The target is a bacterial polymerase nucleotidyl transferase domain-containing protein.

Target sequence: MINNEINAIKDRICLTVMPKRIYLFGSFAKGTYNEDSDYDFYIVVPHDAGNQIELSQKAYKSLRGIRKRPVDIVVGYESSFDERAKENTLEKIVKQEGLLLYER

Starting binder sequence: MLSFFEKKKEEIQKIFESSVETYLENQGDDERSFRRAMGRMLYMIVEEFFPGIKKEERERALKLTRAFFNERMKEAAEELFN

Folding the sequences together gives this model.
């Protein structure tokens, strides 16, 4: 279920991190969410975008004041996404169950 | 693997601590959410610090990284939800 809050978060991440793609995954992507569920975002960036953990920190900071529930953020590199998705990884879950929110 | 991890341990610890601080400054609603977010962060640490390792080595690196940070996660949870 993509709501106004999810769209606002997606837009803020685009301005802050300049991603290649953004996926929503987890309970909101599967429709199994409840009142205690977190938002789960996977942000795909170019491999030369910088340190993926530092980019996740930028994303977390950028959501100050707009999120109303906890947000989990993972940043991954485009160069490794498809290969990792072939194994039992988070990328496999994102590829199988995720909703593409943004792509450039 | 083990000696490479020990060589990077201080750098990994620094970025882990900054991630904890960033999370707590911007979220921190409950312990379950904190632990999930830290799990995601540990996943990214393994990818960043152990690039190009084979599947078997990746699983071992993740196990070592979790074990190394387990006590720090307990401490942070006590500070956050005490």
């Amino acid at each position: 279920m993509i709501n106004n809050e999810i769209n606002a978060i997606k837009d803020r991440i685009c301005l802050t991190v300049m991603p290649k793609r953004i996926y929503l995954f987890g309970s909101f992507a599967k429709g199994t969410y409840n009142e205690d569920s977190d938002y789960d975002f996977y942000i795909v960036v170019p491999h030369d975008a910088g340190n993926q953990i530092e980019l996740s920190q930028k994303a977390y900071k950028s959501l100050r004041g707009i999120r109303k529930r906890p947000v989990d953020i993972v940043v991954g590199y485009e160069s490794s996404f498809d290969e990792r998705a072939k194994e039992n990884t988070l990328e496999k879950i994102v590829k199988q169950e995720g909703l593409l929110l943004y792509e450039r | 693997m083990l000696s490479f991890f020990e060589k990077k341990k201080e750098e990994i610890q620094k970025i882990f601590e900054s991630s904890v601080e960033t999370y707590l400054e911007n979220q921190g609603d409950d312990e379950r959410s904190f632990r999930r977010a830290m799990g995601r962060m540990l996943y990214m640490i393994v990818e960043e610090f152990f690039p190009g390792i084979k599947k078997e080595e990746r699983e071992r690196a993740l196990k070592l990284t979790r074990a190394f940070f387990n006590e720090r996660m307990k401490e942070a949870a006590e500070e956050l939800f005490n």

Every structure and effect on binding described here is a computed estimate, presumably reasonable but never measured.

## Variant 1: S18T/Q27W/I45W

In the starting binder, the first incumbent, S18 hydrogen-bonds to target Q57 and I45 rests on target I53. The loop residue Q27 lies against target Y60, R67 and V71, hydrogen-bonding to the V71 backbone. S18T/Q27W/I45W leaves the predicted hold on the target far looser and is discarded.

W27 spreads over more of the target but loses the backbone bond, T18 only grazes Q57, and W45 still meets I53. Binder N26 and S33 also lose hydrogen bonds. Added bulk seems a poor exchange for these polar contacts, though no single edit can be blamed.

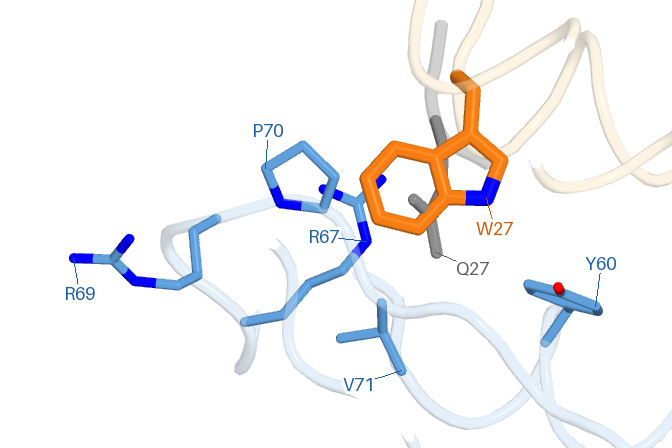
Q27W beside target Y60, R67, P70 and V71, with the old side chain gray, the new one orange and target residues blue. Each close-up shows one of several predicted models, with close polar atoms joined by dashes; a bond that most other predictions lack is treated as absent in the text.

## Variant 2: K55E

Consider K55E, which reverses a charge in binder helix 3, where the lysine leans on target E87. Predicted binding hardly changes, and the incumbent stays.

E55 keeps the same contact despite now sharing the charge of E87, which suggests that charge matters little at this spot.

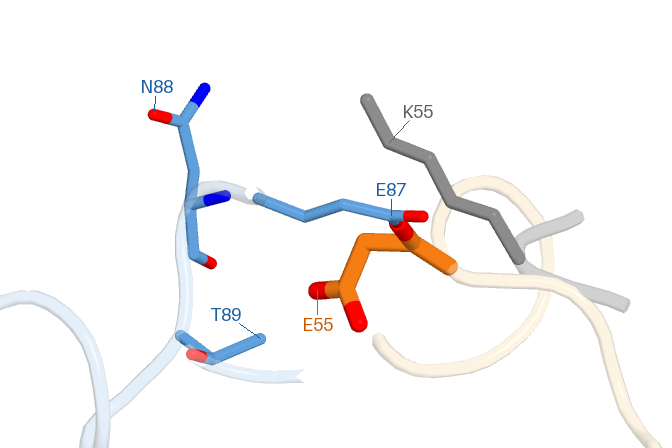
K55E beside target E87, N88 and T89.

## Variant 3: A37W

A37, in binder helix 2, scarcely reaches target Y60 and D72. Given A37W, the binder is expected to bind better, and this variant becomes the incumbent.

The indole lies against target Q57 and Y60, while the residue's backbone hydrogen-bonds to target D72. Nearby, binder T22 gains contact with Y60 as binder Y23 loses it. The large ring probably fills space that the methyl group leaves empty.

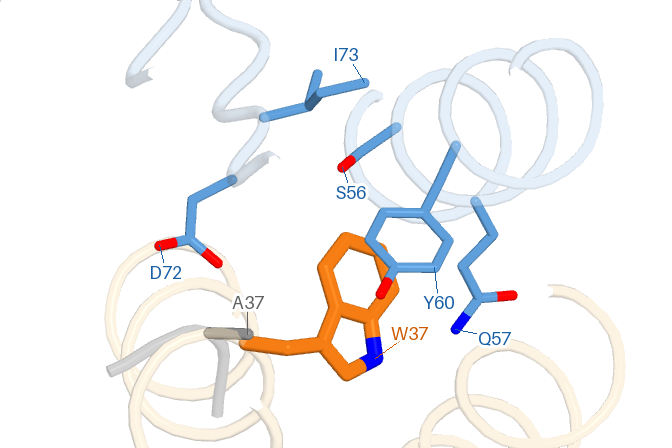
A37W among target S56, Q57, Y60, D72 and I73.

## Variant 4: R40A/E47Q/E48Y

Along binder helix 2, R40 touches target F25, D72 and V74 and forms a salt bridge with D40. Binder E47 bonds to target Q52 and pairs with R84, but sits near the like-charged E91. Binder E48 hydrogen-bonds to target N51. R40A/E47Q/E48Y leaves the modelled hold tighter, and all three edits are carried forward.

A40 gives up the salt bridge and nearly all contact. Q47 hydrogen-bonds to R84, and Y48 keeps the N51 bond while covering target N51, Q52 and I53. Relief of charge repulsion and new aromatic packing may both contribute; whether R40A helps or is merely tolerated is unresolved.

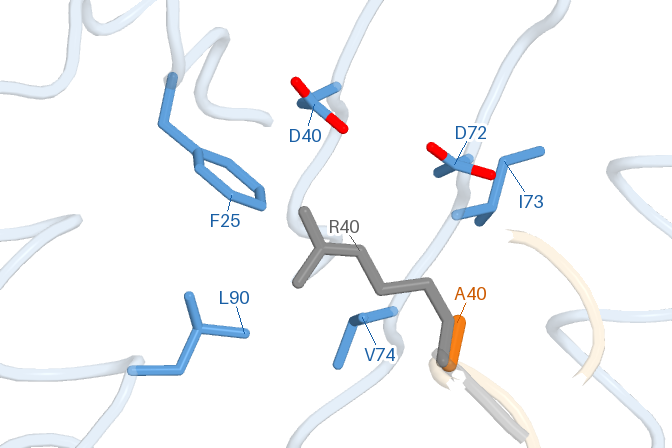
R40A near target F25, D40, D72 and V74.

## Variant 5: Y43R/I45M/Y48T

Binder Y43 nestles against target V74, L90 and E91, with hydrogen bonds to R84, E91 and the L90 backbone. Binder I45 touches target I53, and Y48 covers target N51 through I53. Taken together, Y43R/I45M/Y48T hurts predicted binding severely, and the incumbent stays.

R43 retains only the L90 contact, T48 just brushes Q52, and M45 remains on I53. Binder Q47 also loses its bond to R84. Removing two well-seated rings is the likely cost.

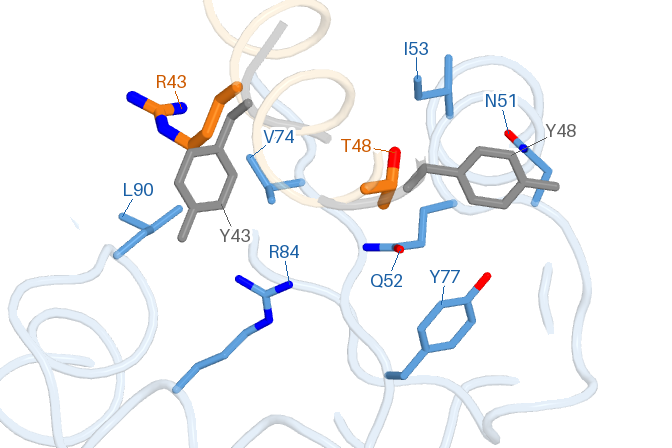
Y43R and Y48T with target N51, Q52, I53, V74, R84 and L90.

## Variant 6: S19H/T22M/Q47V

In binder helix 1, S19 hydrogen-bonds to target Q57, and T22 sits against target Q57, Y60 and K61. Binder Q47 bonds to target R84. With S19H/T22M/Q47V, the binder is predicted to bind far worse, so the edits are dropped.

The variant cannot be placed reliably on the target, leaving no contacts to interpret. Crowding around Q57 is one possibility.

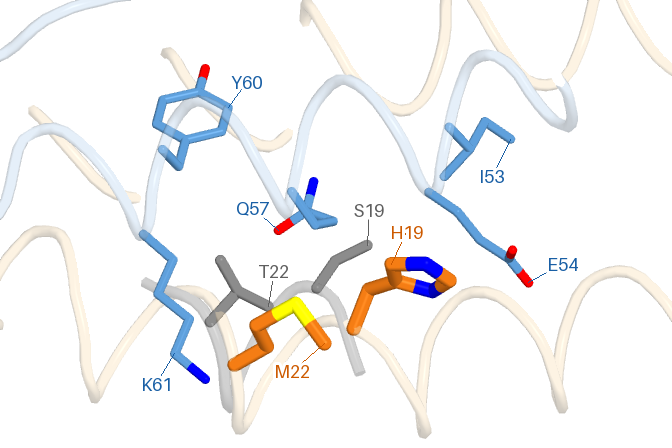
T22M and S19H near target I53, Q57, Y60 and K61.

## Variant 7: S18V/Y23M/Y48G

Binder S18 bonds to target Q57, Y23 skims target Y60, and Y48 lies across target N51 through I53. S18V/Y23M/Y48G leaves the computed hold much looser than the incumbent's and is set aside.

No dependable bound arrangement emerges. Valine lacks the serine hydroxyl, and glycine both removes a ring and tends to destabilize helices, but these explanations remain conjecture.

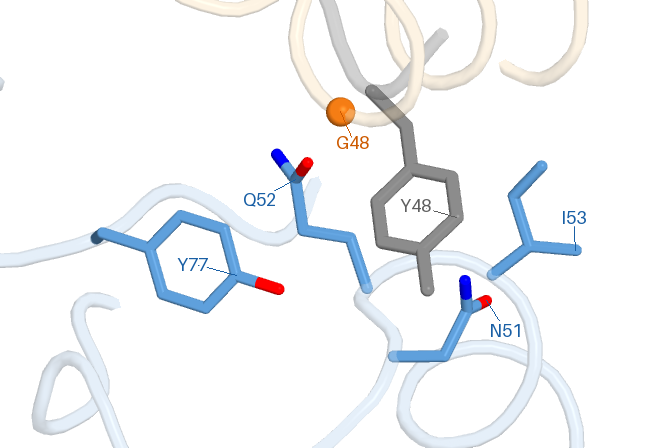
Y48G beside target N51, Q52, I53 and Y77.

## Variant 8: S33Y/R36K/Y48Q

Now take S33Y/R36K/Y48Q, all in binder helix 2. S33 touches target P70, R36 forms salt bridges with target D38, D40 and D72, and Y48 covers target N51 through I53. The combination badly weakens predicted binding and is not kept.

K36 preserves the salt bridges and Y33 reaches target R67, R69 and P70, whereas Q48 makes only glancing contact. Loss of the ring at 48 is the most visible suspect, although it is not isolated.

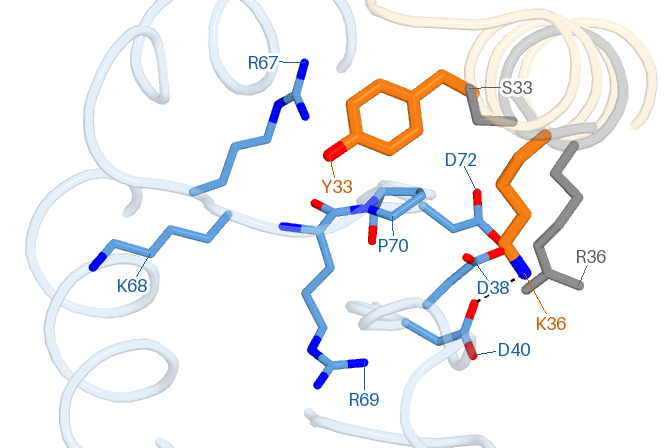
R36K and S33Y with target D38, D40, R67, R69, P70 and D72.

## Variant 9: M73V

M73, in binder helix 3, has no lasting contact with the target. Given M73V, the binder is expected to bind about as well as before, and the incumbent stands.

The valine makes no lasting contact either, which probably explains the indifference. Binder Q27 picks up a contact with target R64, to no evident benefit.

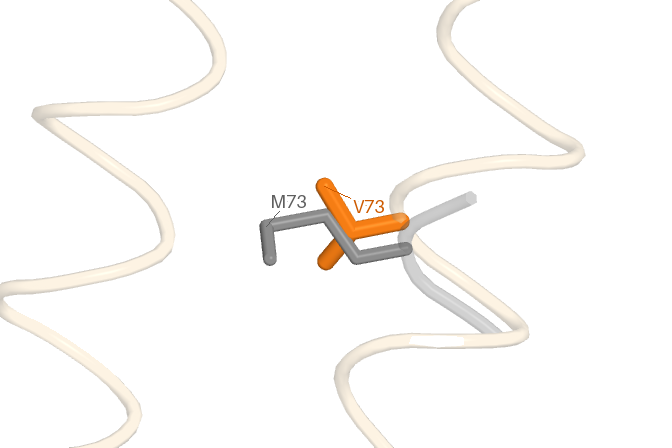
M73V, with no target residue near enough to draw.

## Variant 10: Y23H/G28S/Y43E

Binder Y23 and the loop residue G28 lightly touch target Y60 and R67, respectively. Binder Y43 engages target V74, R84, L90 and E91. Y23H/G28S/Y43E leaves the predicted hold looser, and the incumbent remains.

H23 and S28 gain hydrogen bonds to Y60 and R67, and binder E25 pairs with target K61. E43, however, disengages, plausibly because a carboxylate suits neither the nonpolar V74 and L90 nor the acidic E91. The new polar contacts apparently cannot make up for this.

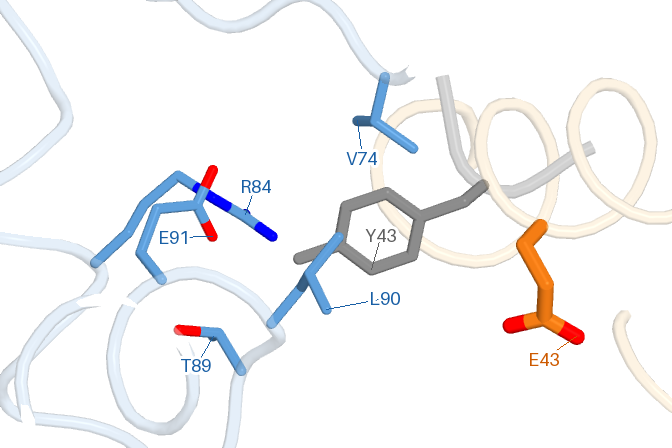
Y43E near target V74, R84, L90 and E91.

## Variant 11: S19N/R32F/Q47R

Turn to S19N/R32F/Q47R. Binder S19 and Q47 hydrogen-bond to target Q57 and R84, respectively. R32, in binder helix 2, bonds to the backbone of target D36 and forms a salt bridge with D38. The edits greatly harm modelled binding and are discarded.

The binder's placement becomes too uncertain to reveal why. On chemical grounds, phenylalanine cannot replace the polar bonds of R32, and R47 could repel target R84.

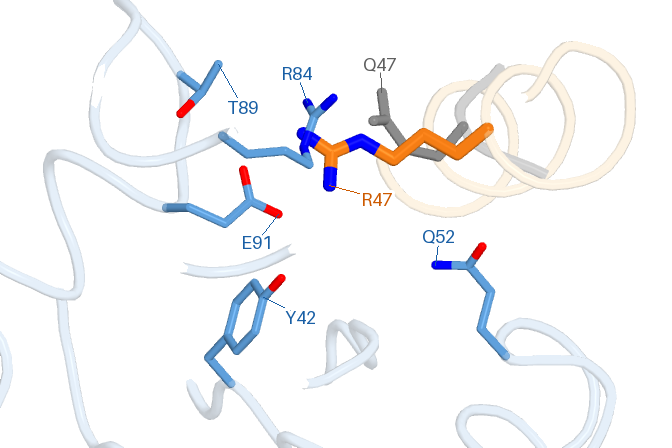
Q47R, with the variant laid onto the earlier design's pose, near target Y42, Q52, R84 and E91.

## Variant 12: K7Q/I15V/T22I

Along binder helix 1, K7 makes no persistent contact, I15 rests on target I53, and T22 meets target Q57, Y60 and K61. If the binder receives K7Q/I15V/T22I, it is predicted to bind better. This variant becomes the incumbent.

I22 keeps the threonine's partners, V15 only grazes I53 and Q57, and Q7 stays uninvolved. Binder Y48 loses its hydrogen bond to target N51 but remains packed. The contacts alone do not explain the gain. Isoleucine may better match the Y60 ring and the aliphatic stem of K61, but its share cannot be separated from the other edits.

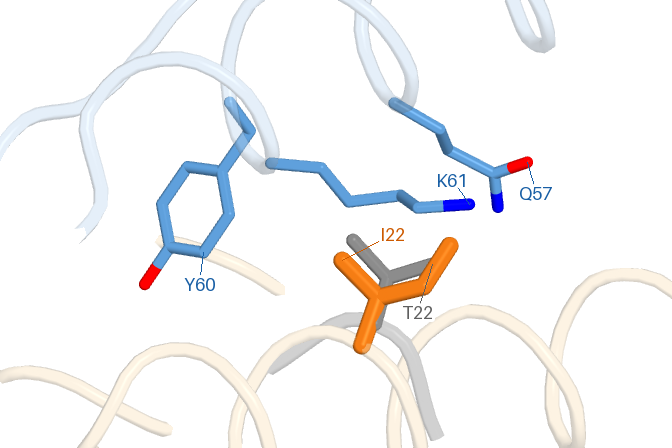
T22I against target Q57, Y60 and K61.

## Variant 13: Y23M/E25D/N26L

Near the end of binder helix 1, Y23 skims target Y60 and the E25 backbone bonds to target R64. Binder N26 lies against both, and hydrogen-bonds to the Y60 backbone and, through side chain and backbone, to target R67. Y23M/E25D/N26L leaves the expected hold far looser and is dropped.

M23 remains marginal and D25 gains a salt bridge with R64. L26 keeps the packing but none of the hydrogen bonds, suggesting that similar size cannot substitute for the amide.

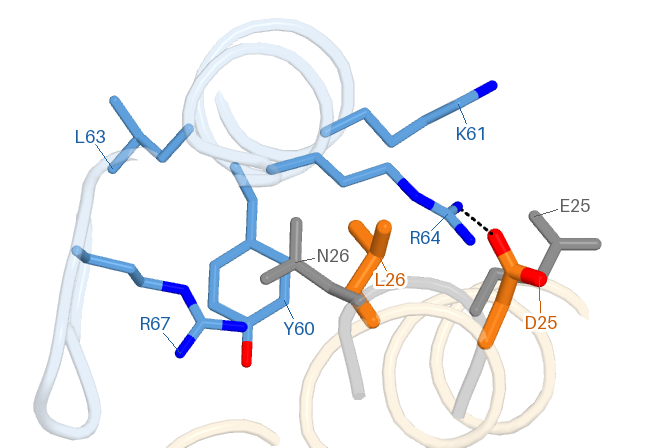
N26L and E25D beside target Y60, K61, R64 and R67.

## Variant 14: N26V

Consider N26V alone, which replaces the amide that bonds to target Y60 and R67. It hurts predicted binding severely, and the incumbent stays.

V26 still touches Y60 and keeps its backbone bond to R67, but the side-chain bonds vanish. Binder W37 and M44 also lose contact with target Q57 and I53, respectively. This single edit shows that the position matters, and the leucine and valine results both fit a need for asparagine's hydrogen bonds.

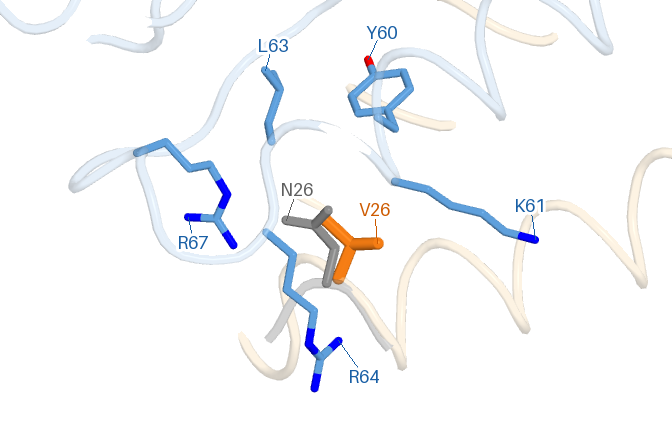
N26V beside target Y60, L63, R64 and R67.

## Variant 15: P51G/R72K/K74D

Binder P51 lies in a loop and R72 and K74 in helix 3, none in sustained contact with the target. Given P51G/R72K/K74D, the binder is expected to bind much as before, so the incumbent is retained.

The replacements also stay clear of the target, which likely accounts for their lack of effect.

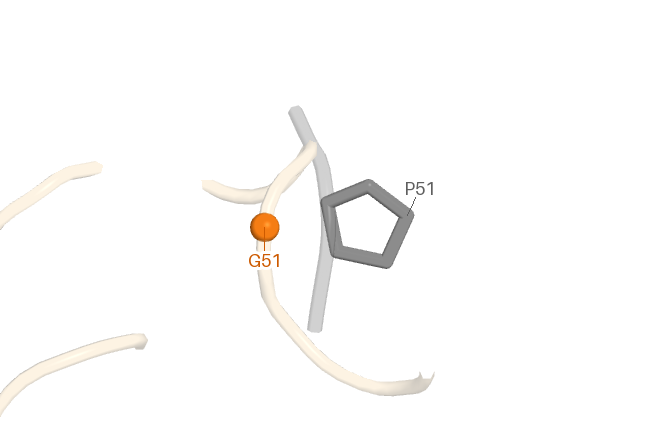
P51G, with no target residue close enough to show.

## Variant 16: Y23F/Q27R/Y48M

In the incumbent, Y23 brushes target Y60, Q27 now only skims target R64 and R67, and Y48 covers target N51 through I53. Y23F/Q27R/Y48M leaves the computed hold far looser and is not adopted.

F23 remains marginal, R27 brings a positive charge close to R64, and M48 touches N51 and I53 but misses Q52. Repulsion and thinner packing may both contribute.

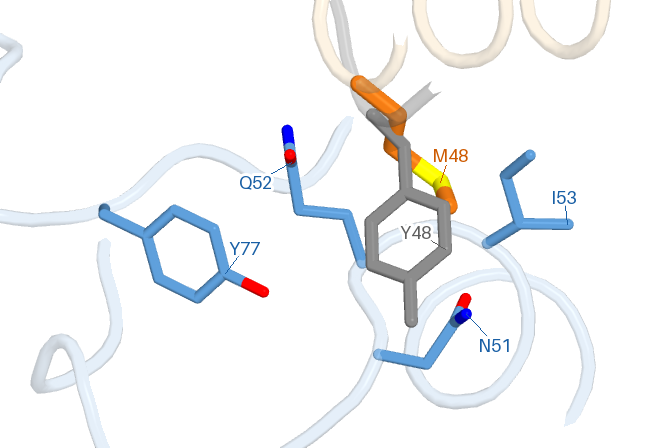
Y48M beside target N51, Q52, I53 and Y77.

## What the target favors

The best design is variant 12, which carries K7Q/I15V/T22I/A37W/R40A/E47Q/E48Y and is predicted to bind far better than the starting binder.

Final binder sequence: MLSFFEQKKEEIQKVFESSVEIYLENQGDDERSFRRWMGAMLYMIVQYFFPGIKKEERERALKLTRAFFNERMKEAAEELFN

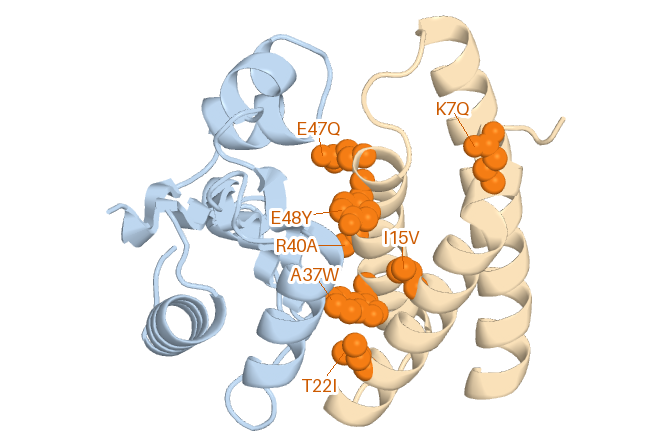
The final complex, with the target pale blue, the binder pale orange and side chains that differ from the start as orange spheres.

The predictions favor aromatic side chains along binder helix 2: W37 against target Q57 and Y60, Y43 packing and hydrogen-bonding around target L90 and E91, and Y48 across target N51 through I53. In helix 1 they favor asparagine at 26, bonded to target Y60 and R67. Single edits support W37 and N26, whereas the case for the tyrosines rests on combined edits, in which every replacement accompanies weaker predicted binding.

Around these, the favored binder places nonpolar I22 by target Y60, and M44 and I45 by target I53. Its small polar S18 and S19 bond to target Q57, its neutral Q47 meets target R84, and its positive R32 and R36 face the target's acidic cluster of D38, D40 and D72. None of these is tested alone.

The predictions argue against an aliphatic residue at binder position 26, against losing either ring at 43 or 48 and, more tentatively, against trading hydrogen bonds for bulk or placing positive charge beside target R64 or R84. The edits tried in helix 3 and the loop before it make little predicted difference.